# Side-chain swaps in a minibinder against RuvA

The target is Holliday junction branch migration complex subunit RuvA from Malacoplasma penetrans.

Target sequence: MIEYIIGKISYKNNNYLILENNFKGYKLFMSDPNIFEENSSAKIFVYTKIFQNNKNNFLFEYYGFKTLREKIFFENLLTVNGIGPKTSLTILRNDLNLLKELIRNEDIESLSVLEGFTNKTALSIVSALSYKLKNERISEYNNDVNHSSINQQSNSYNPVPDLVSALKALGYKKNMIEKAINLLIPQLSNVSEDQISDLISQAIKIISDEAVTNKTTVS

Starting binder: SRELREGFIKRINVLLGLMDDQLVEFLGSGDFSEESRKDFERSQQQRVDLMEKLYKRYKARVQ

Predicted complex (target, then binder):
Amino acid sequence: MIEYIIGKISYKNNNYLILENNFKGYKLFMSDPNIFEENSSAKIFVYTKIFQNNKNNFLFEYYGFKTLREKIFFENLLTVNGIGPKTSLTILRNDLNLLKELIRNEDIESLSVLEGFTNKTALSIVSALSYKLKNERISEYNNDVNHSSINQQSNSYNPVPDLVSALKALGYKKNMIEKAINLLIPQLSNVSEDQISDLISQAIKIISDEAVTNKTTVS
Amino acid sequence: SRELREGFIKRINVLLGLMDDQLVEFLGSGDFSEESRKDFERSQQQRVDLMEKLYKRYKARVQ
């Protein structure tokens, strides 16, 4: 059973891409092939579907995923009665963390307006998966605590705790601090400790400009 | 009706809280590469899009 393929993307459209590996082109159906660039290399997780068009022909379809978590979620969706591979790929066009949170919270109303859902499929998915995803969250937390730096190591300085501490010391409120840092996100890459005072000055300027600007709230 | 309005506001507040939680998690990760920023922005935009769809549904119900 193929778990993943590492190769070069030789073709893509809205429905699938072709991943070239060891002189073979693999057609992988995906939720959004357009997040990949043609002629780039990728590791794509694979689910293989074996089916019969008629009694004499066995066919294979390959489904591709950017992450293992997406593949596992796809497999979980396939366990739900009435949910097939096409519907499952459409559902995965939505953000995975948002999907999991809405399912855990049993939020049928919000699910039913997302791409790939009807009221019926939202009920079926929540009924089948909400408990499993609640338990998965507990397991993922325990694994993260026990696994320091899971294959993602940041050896670079993270300026955010220092920015928050400085802005709090200046008396700014949490929501304004978070807004300012959110707008500074592009500037947080590859920052050294000696650049922190410039980031603080920029954050103060953002907060000052936002304090003058009216905000529309949902009512 | 009042029930429809209260239900809508409550759901929007939950989604706004989820956006804030995702922002805090992203900022704590220390990974501010272009790819990670694009993924974060796409994730946040989907929550905004969901709130817009819920607003359109709400307006249709109160008309």

All structures and binding outcomes here are computed predictions, and none has been measured.

## Contacts along the two helices

Problem 1. In binder helix 1, Leu18 lies against target Glu101. Leu27 packs against target Val160, Ile181 and Ile185 and makes a backbone hydrogen bond with Asn158. How do L18F and L27A compare with the parent, meaning the best design so far?

Solution. The modelled interface is about as good, and the parent stays. Phe18 still meets Glu101, Ala27 has no steady contact, and the binder shifts, adding a salt bridge from its Arg47 to Glu101. Gains and losses may cancel.

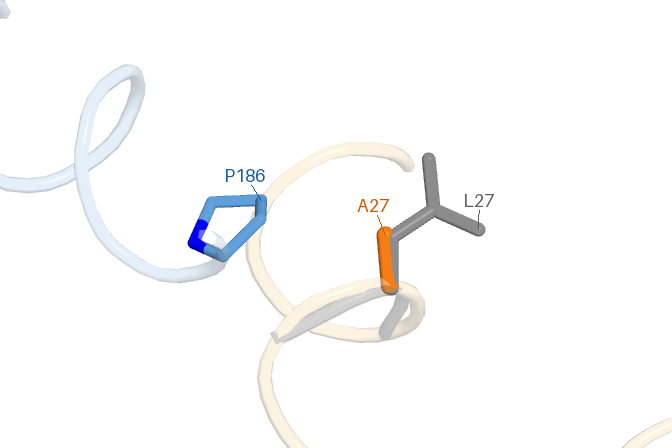
L27A near target Pro186, with the old binder overlaid on the new pose; old side chains are gray, new ones orange and target residues blue. In every panel, a dashed line is a polar contact in that particular model; a bond that most other predictions lack is treated as absent in the text.

Problem 2. In binder helix 2, Arg37 rests on target Ile185 and Pro186, while Arg47 pairs with target Asp95 and touches Leu98. What follows from R37V with R47A?

Solution. The mutant is strongly disfavored by the calculation, which cannot place it reliably. Shortening both arginines probably sacrifices packing and a salt bridge, though their shares cannot be separated.

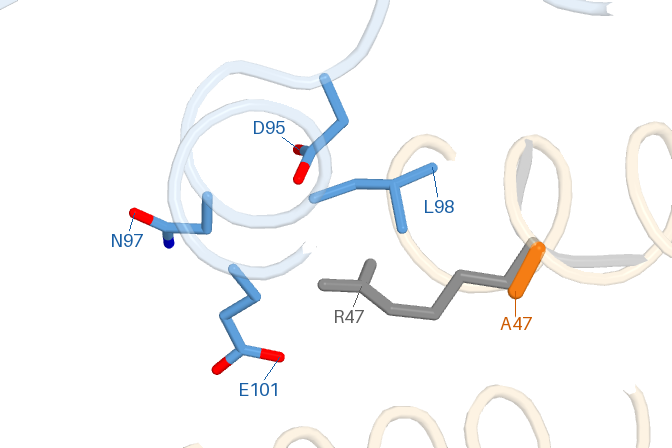
R47A overlaid on the parent's pose, with target Asp95, Asn97, Leu98 and Glu101.

Problem 3. Binder Ile9, in helix 1, has no steady target contact. What does I9S do?

Solution. The swap is computed to be favorable, and this mutant becomes the parent. The small, polar serine makes no lasting contact either, so the contacts do not explain the gain.

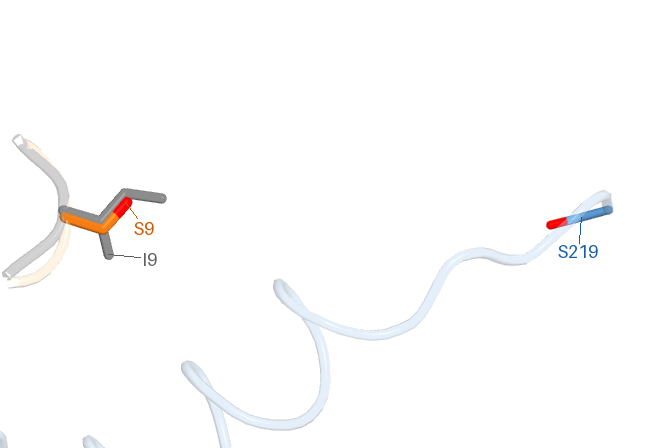
I9S with target Ser219.

## The loop and the charged contacts

Problem 4. Neither Asp20 in binder helix 1 nor Glu34 in helix 2 consistently touches the target in this parent. How do D20E and E34P fare?

Solution. The calculation sees little difference, so neither is kept. The longer Glu20 forms a salt bridge with target Lys174 but approaches the like-charged Glu178, perhaps offsetting the attraction. Pro34 makes no steady contact, and binder Phe32 loses target Asn158.

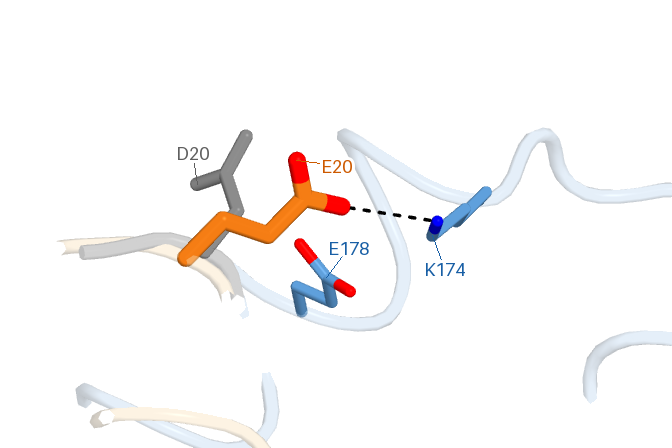
D20E with target Lys174 and Glu178.

Problem 5. Phe32, in the binder's loop, packs against target Asn158, Val160, Leu188 and Ser189. What is the effect of F32M?

Solution. The modelled interface deteriorates sharply, leaving no dependable pose, and the parent stands. Methionine is hydrophobic too, but its flexible chain probably cannot replace a broad, rigid ring on this patch.

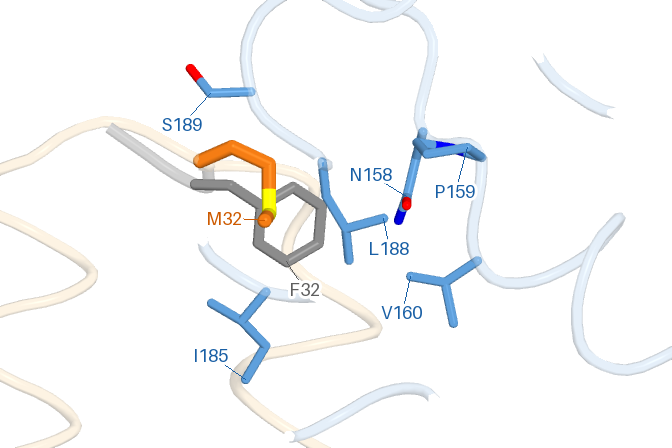
F32M overlaid on the parent's pose, with target Asn158, Val160, Leu188 and Ser189.

Problem 6. Arg11 in binder helix 1 forms a salt bridge with target Asp107 and touches Glu109. Asp39 in helix 2 pairs with target Lys66. What happens with R11P and D39F?

Solution. The pair is computed to be highly unfavorable and yields no trustworthy placement. Both charged partners disappear, and proline may distort helix 1; either swap could be responsible.

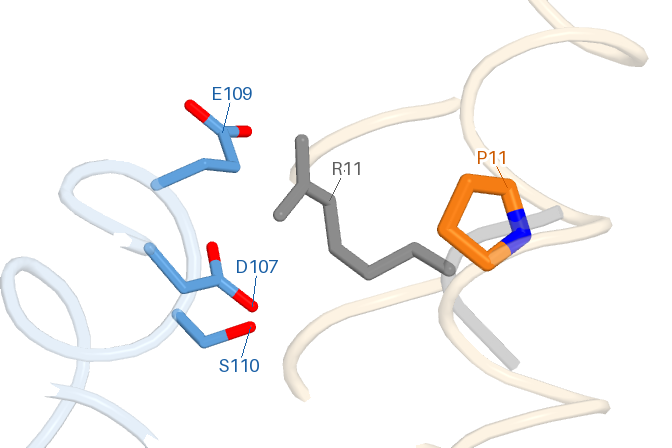
R11P overlaid on the parent's pose, with target Asp107, Glu109 and Ser110.

Problem 7. Binder Arg47 pairs with target Asp95 and leans on Leu98. How does R47K compare?

Solution. It is favored by the calculation and joins I9S in the parent. Lysine keeps both contacts. Binder Arg11 gains a salt bridge to target Glu109, which binder Leu54 stops touching, and binder Leu18 reaches target Leu98. A slimmer positive group may let the helices settle more comfortably.

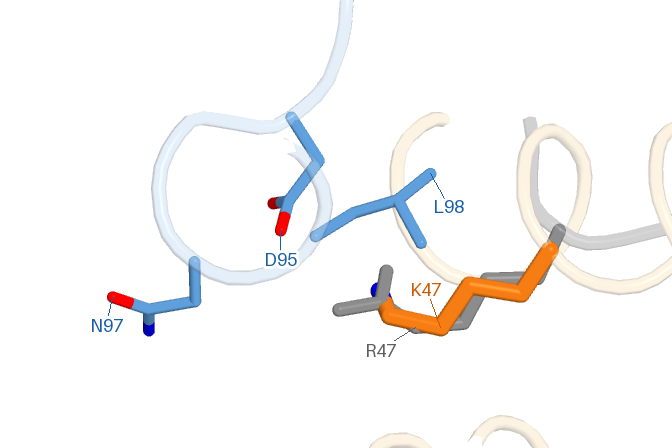
R47K with target Asp95, Asn97 and Leu98.

## Around target Leu98 and Ile185

Problem 8. Binder Leu18 now touches target Leu98 and Glu101, while binder Asp20 has no steady partner. What do L18F and D20E do together?

Solution. The modelled interface improves, and both swaps enter the parent. Phe18 extends its packing to target Asn97, which also gains a hydrogen bond from binder Gln22. Glu20 lies against target Glu178 despite their like charges. Binder Leu54 regains target Glu109, while the Arg11 bridge to Glu109 and a backbone hydrogen bond from binder Phe32 to target Ser189 disappear. The ring's wider coverage may help, but neither swap is tested alone.

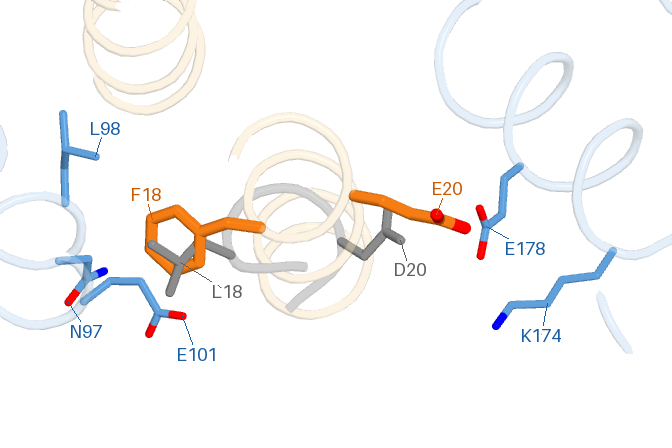
L18F and D20E with target Asn97, Leu98, Glu101, Lys174 and Glu178.

Problem 9. Early in binder helix 2, Glu34 has no regular partner and Arg37 lies across target Ile185 and Pro186. What comes of E34P with R37I?

Solution. This mutant is disfavored by the calculation and set aside. Neither new residue holds a contact, and binder Leu23, Leu27 and Phe32 lose their packing on target Asn182, Ile185 and Ser189, respectively. This end of the interface appears to loosen.

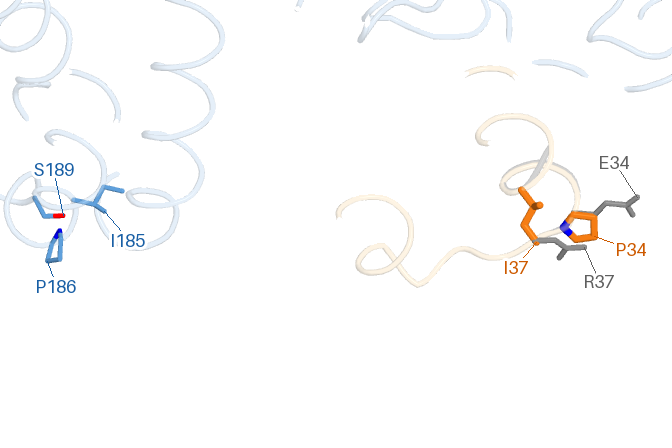
R37I and E34P with target Ile185, Pro186 and Ser189.

Problem 10. Binder Arg37 still covers target Ile185 and Pro186 in the parent. What does R37I do alone?

Solution. It too is computed to be unfavorable, so arginine stays. Ile37 touches target Ile185 and Ser189 but misses Pro186. Binder Phe40 replaces Leu27 on Ile185, and Phe32 trades packing on Ser189 for a backbone hydrogen bond. Arginine's long chain probably spans this surface better than a short, branched one.

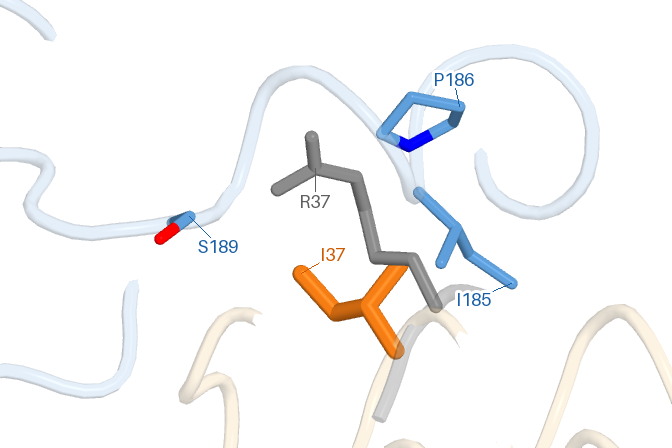
R37I with target Ile185, Pro186 and Ser189.

Problem 11. Gly28 in binder helix 1 makes a backbone hydrogen bond with target Asn158, and Leu50 in helix 2 packs against target Leu98 and Ser110. How do G28Q and L50Y fare?

Solution. The calculation strongly disfavors them and settles on no reliable pose. Tyrosine may crowd the leucine's site, or glutamine may disturb the approach to the loop; this mutant cannot tell us which.

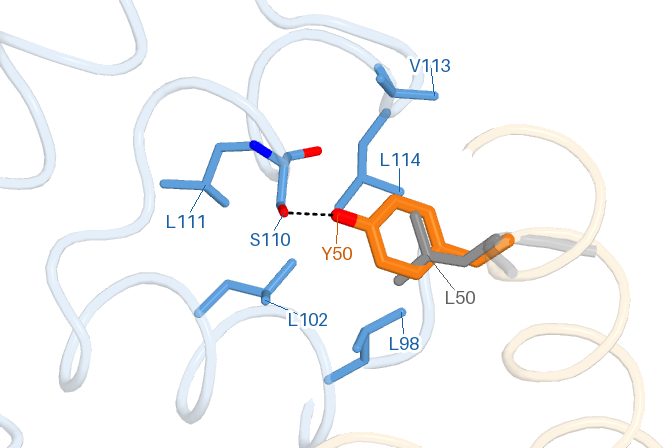
L50Y overlaid on the parent's pose, with target Leu98, Leu102, Ser110, Val113 and Leu114.

## Helix 1 and the length of helix 2

Problem 12. Val14 in binder helix 1 only grazes target Asn105. What is the result of V14F?

Solution. The modelled interface deteriorates, and valine stays. Phe14 packs against target Glu101 and Asn105, binder Leu54 and Arg57 reach target Val113, and binder Phe32 gains a backbone hydrogen bond to target Ser189. These additions do not explain the decline, although a ring may suit its polar neighbors poorly.

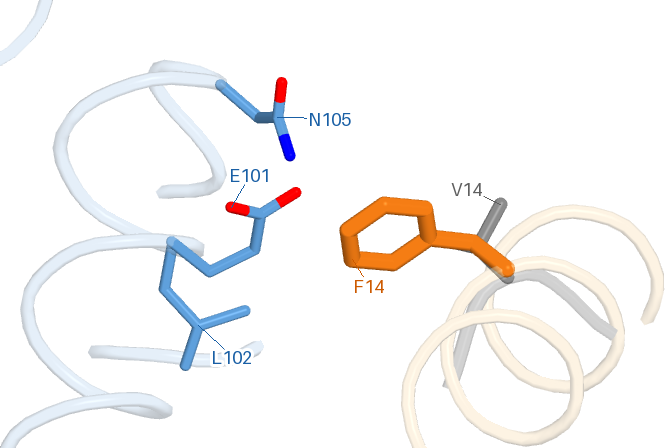
V14F with target Glu101, Leu102 and Asn105.

Problem 13. Ala60, near the end of binder helix 2, makes no steady target contact. How does A60E compare?

Solution. The swap is computed to be roughly neutral and is not kept. Glutamate also finds no partner, probably leaving its charge in solvent.

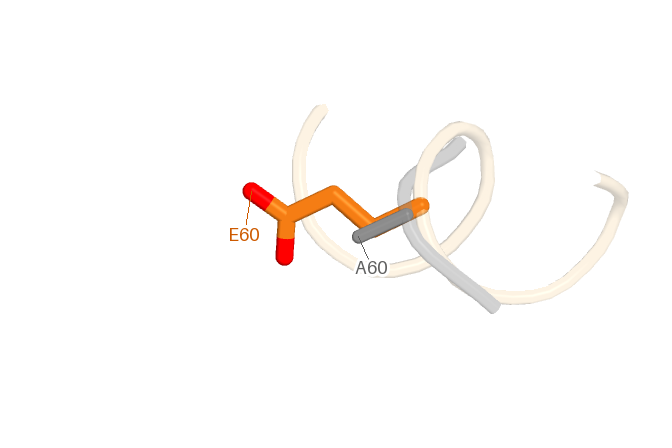
A60E, with no target residue near enough to draw.

Problem 14. Gln46 in binder helix 2 hydrogen-bonds to the backbone of target Arg93 and Asp95 and packs against Asn94 and Asp95. Binder Val14 skims target Asn105. What do V14F and Q46M do together?

Solution. The modelled interface is essentially level with the parent, which stays. Met46 keeps the packing without the hydrogen bonds, and Phe14 touches target Glu101. Binder Leu54 and Arg57 again reach target Val113, and Arg57 bonds to the backbone of target Glu109. Since V14F alone is unfavorable, methionine may compensate, suggesting that glutamine's hydrogen bonds are dispensable here.

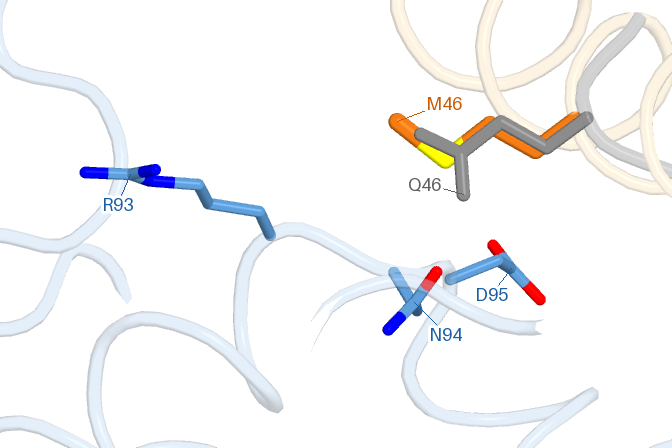
Q46M with target Arg93, Asn94 and Asp95.

Problem 15. The parent retains Gln46 against target Arg93, Asn94 and Asp95. What does Q46Y do?

Solution. It is heavily disfavored by the calculation and dropped. Tyr46 keeps the packing and the Arg93 bond but loses the Asp95 bond. Although binder Leu54 and Arg57 gain target Val113, binder Phe18 leaves target Asn97 and Leu98, and Gln22 loses its bond to Asn97. Because methionine is tolerated with neither hydrogen bond, the ring's bulk is the likelier cause.

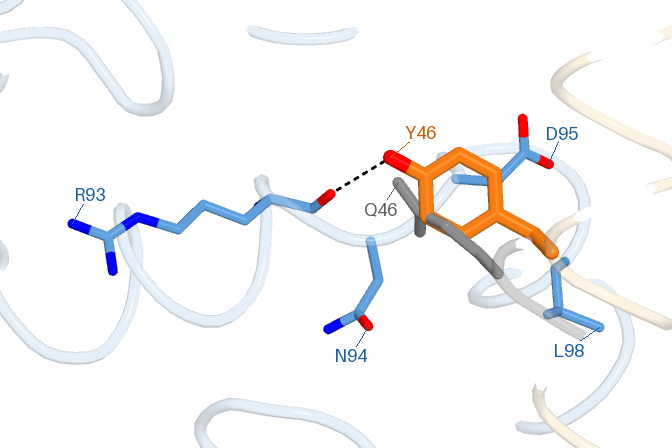
Q46Y with target Arg93, Asn94, Asp95 and Leu98.

## Helix 1 and the adjoining loop

Problem 16. Leu23 in binder helix 1 touches target Asn182, and the loop's Phe32 covers target Asn158, Val160, Leu188 and Ser189. What follows from L23W with F32K?

Solution. The pair is computed to be very unfavorable and is discarded. The binder shifts, neither new residue holds a contact, and binder Phe26 and Leu27 lose target Ile185 and Asn158, respectively. A charge probably suits the Phe32 patch poorly, though tryptophan may contribute.

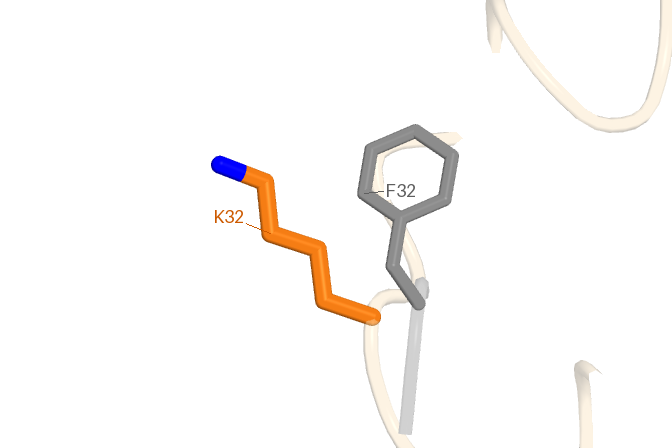
F32K with the old binder overlaid on the new pose and no target residue near enough to draw.

Problem 17. Leu15 in binder helix 1 brushes target Leu98, Leu102 and Ser110, while binder Asp39 pairs with target Lys66. How do L15W and D39P fare?

Solution. The modelled interface deteriorates greatly, so the parent remains. Trp15 packs against all three neighbors and hydrogen-bonds to Ser110, and binder Arg11 gains a bridge to target Glu109. However, target Lys66 loses its bridges to both binder positions 35 and 39, binder Gln22 loses target Asn97, and binder Leu50 loses Ser110. Proline may disrupt helix 2, or tryptophan may displace nearby side chains.

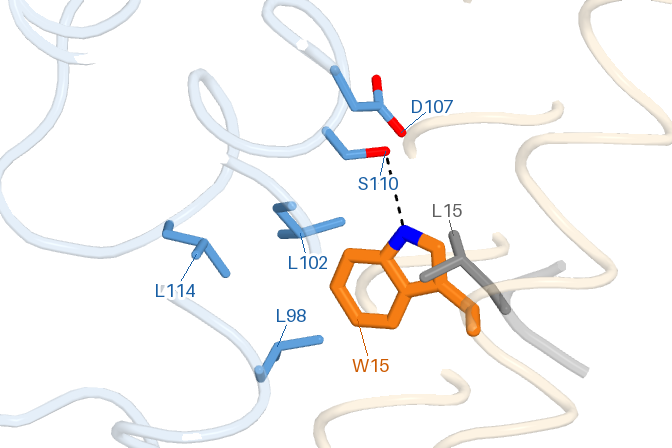
L15W with target Leu98, Leu102, Asp107, Ser110 and Leu114.

Problem 18. Binder Leu27 contacts target Asn158, Val160, Ile181 and Ile185, and the loop's Asp31 hydrogen-bonds to target Gln153. What do L27F and D31Y do?

Solution. They are strongly disfavored by the calculation, with no convincing pose, and are not kept. Phenylalanine may overfill the leucine's site, or tyrosine may spoil the loop's polar contact.

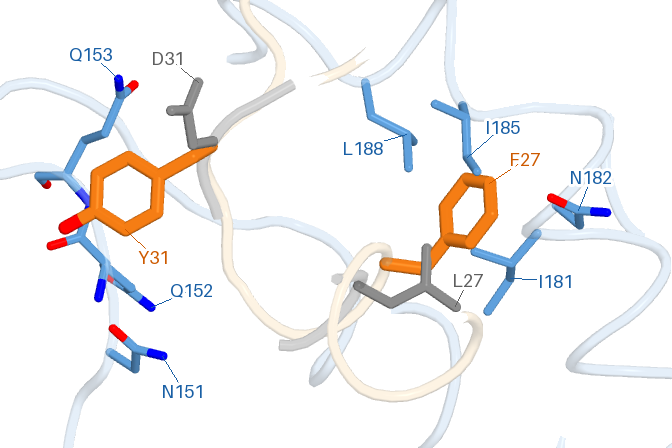
L27F and D31Y overlaid on the parent's pose, with target Gln153, Ile181, Asn182, Ile185 and Leu188.

## The whole interface

The best design is the mutant from Problem 8, carrying I9S, L18F, D20E and R47K. It is computed to be far more favorable than the start, with a confidently predicted interface.

Final binder: SRELREGFSKRINVLLGFMEDQLVEFLGSGDFSEESRKDFERSQQQKVDLMEKLYKRYKARVQ

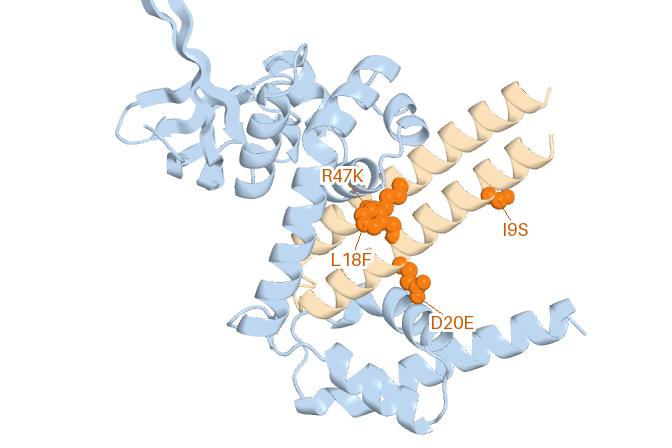
The final complex, with the target pale blue, the binder pale orange and side chains that differ from the start as orange spheres.

The predictions favor a binder that covers two patches. At target Val160, Ile181, Ile185 and Leu188, they favor the binder's aromatic Phe32, supported by Leu27 and the long Arg37 reaching target Pro186. Around target Asp95 and Leu98, they favor lysine over arginine at binder position 47 and a slender side chain at 46, with Phe18 and Leu50 providing packing. Serine at 9 is also favored, for unclear reasons.

The best model matches charges as well: binder Arg11 meets target Asp107, binder Arg57 and Arg61 meet target Glu109, and binder Glu35 and Asp39 meet target Lys66. None of these bridges is tested alone.

The clearest swaps to avoid are methionine at 32, isoleucine at 37, tyrosine at 46 and phenylalanine alone at 14. Proline at 11 or 39 and large rings at 15, 23, 27, 31 or 50 are suspect, but appear only in paired swaps. Extra bulk and extra contacts do not by themselves improve predicted binding.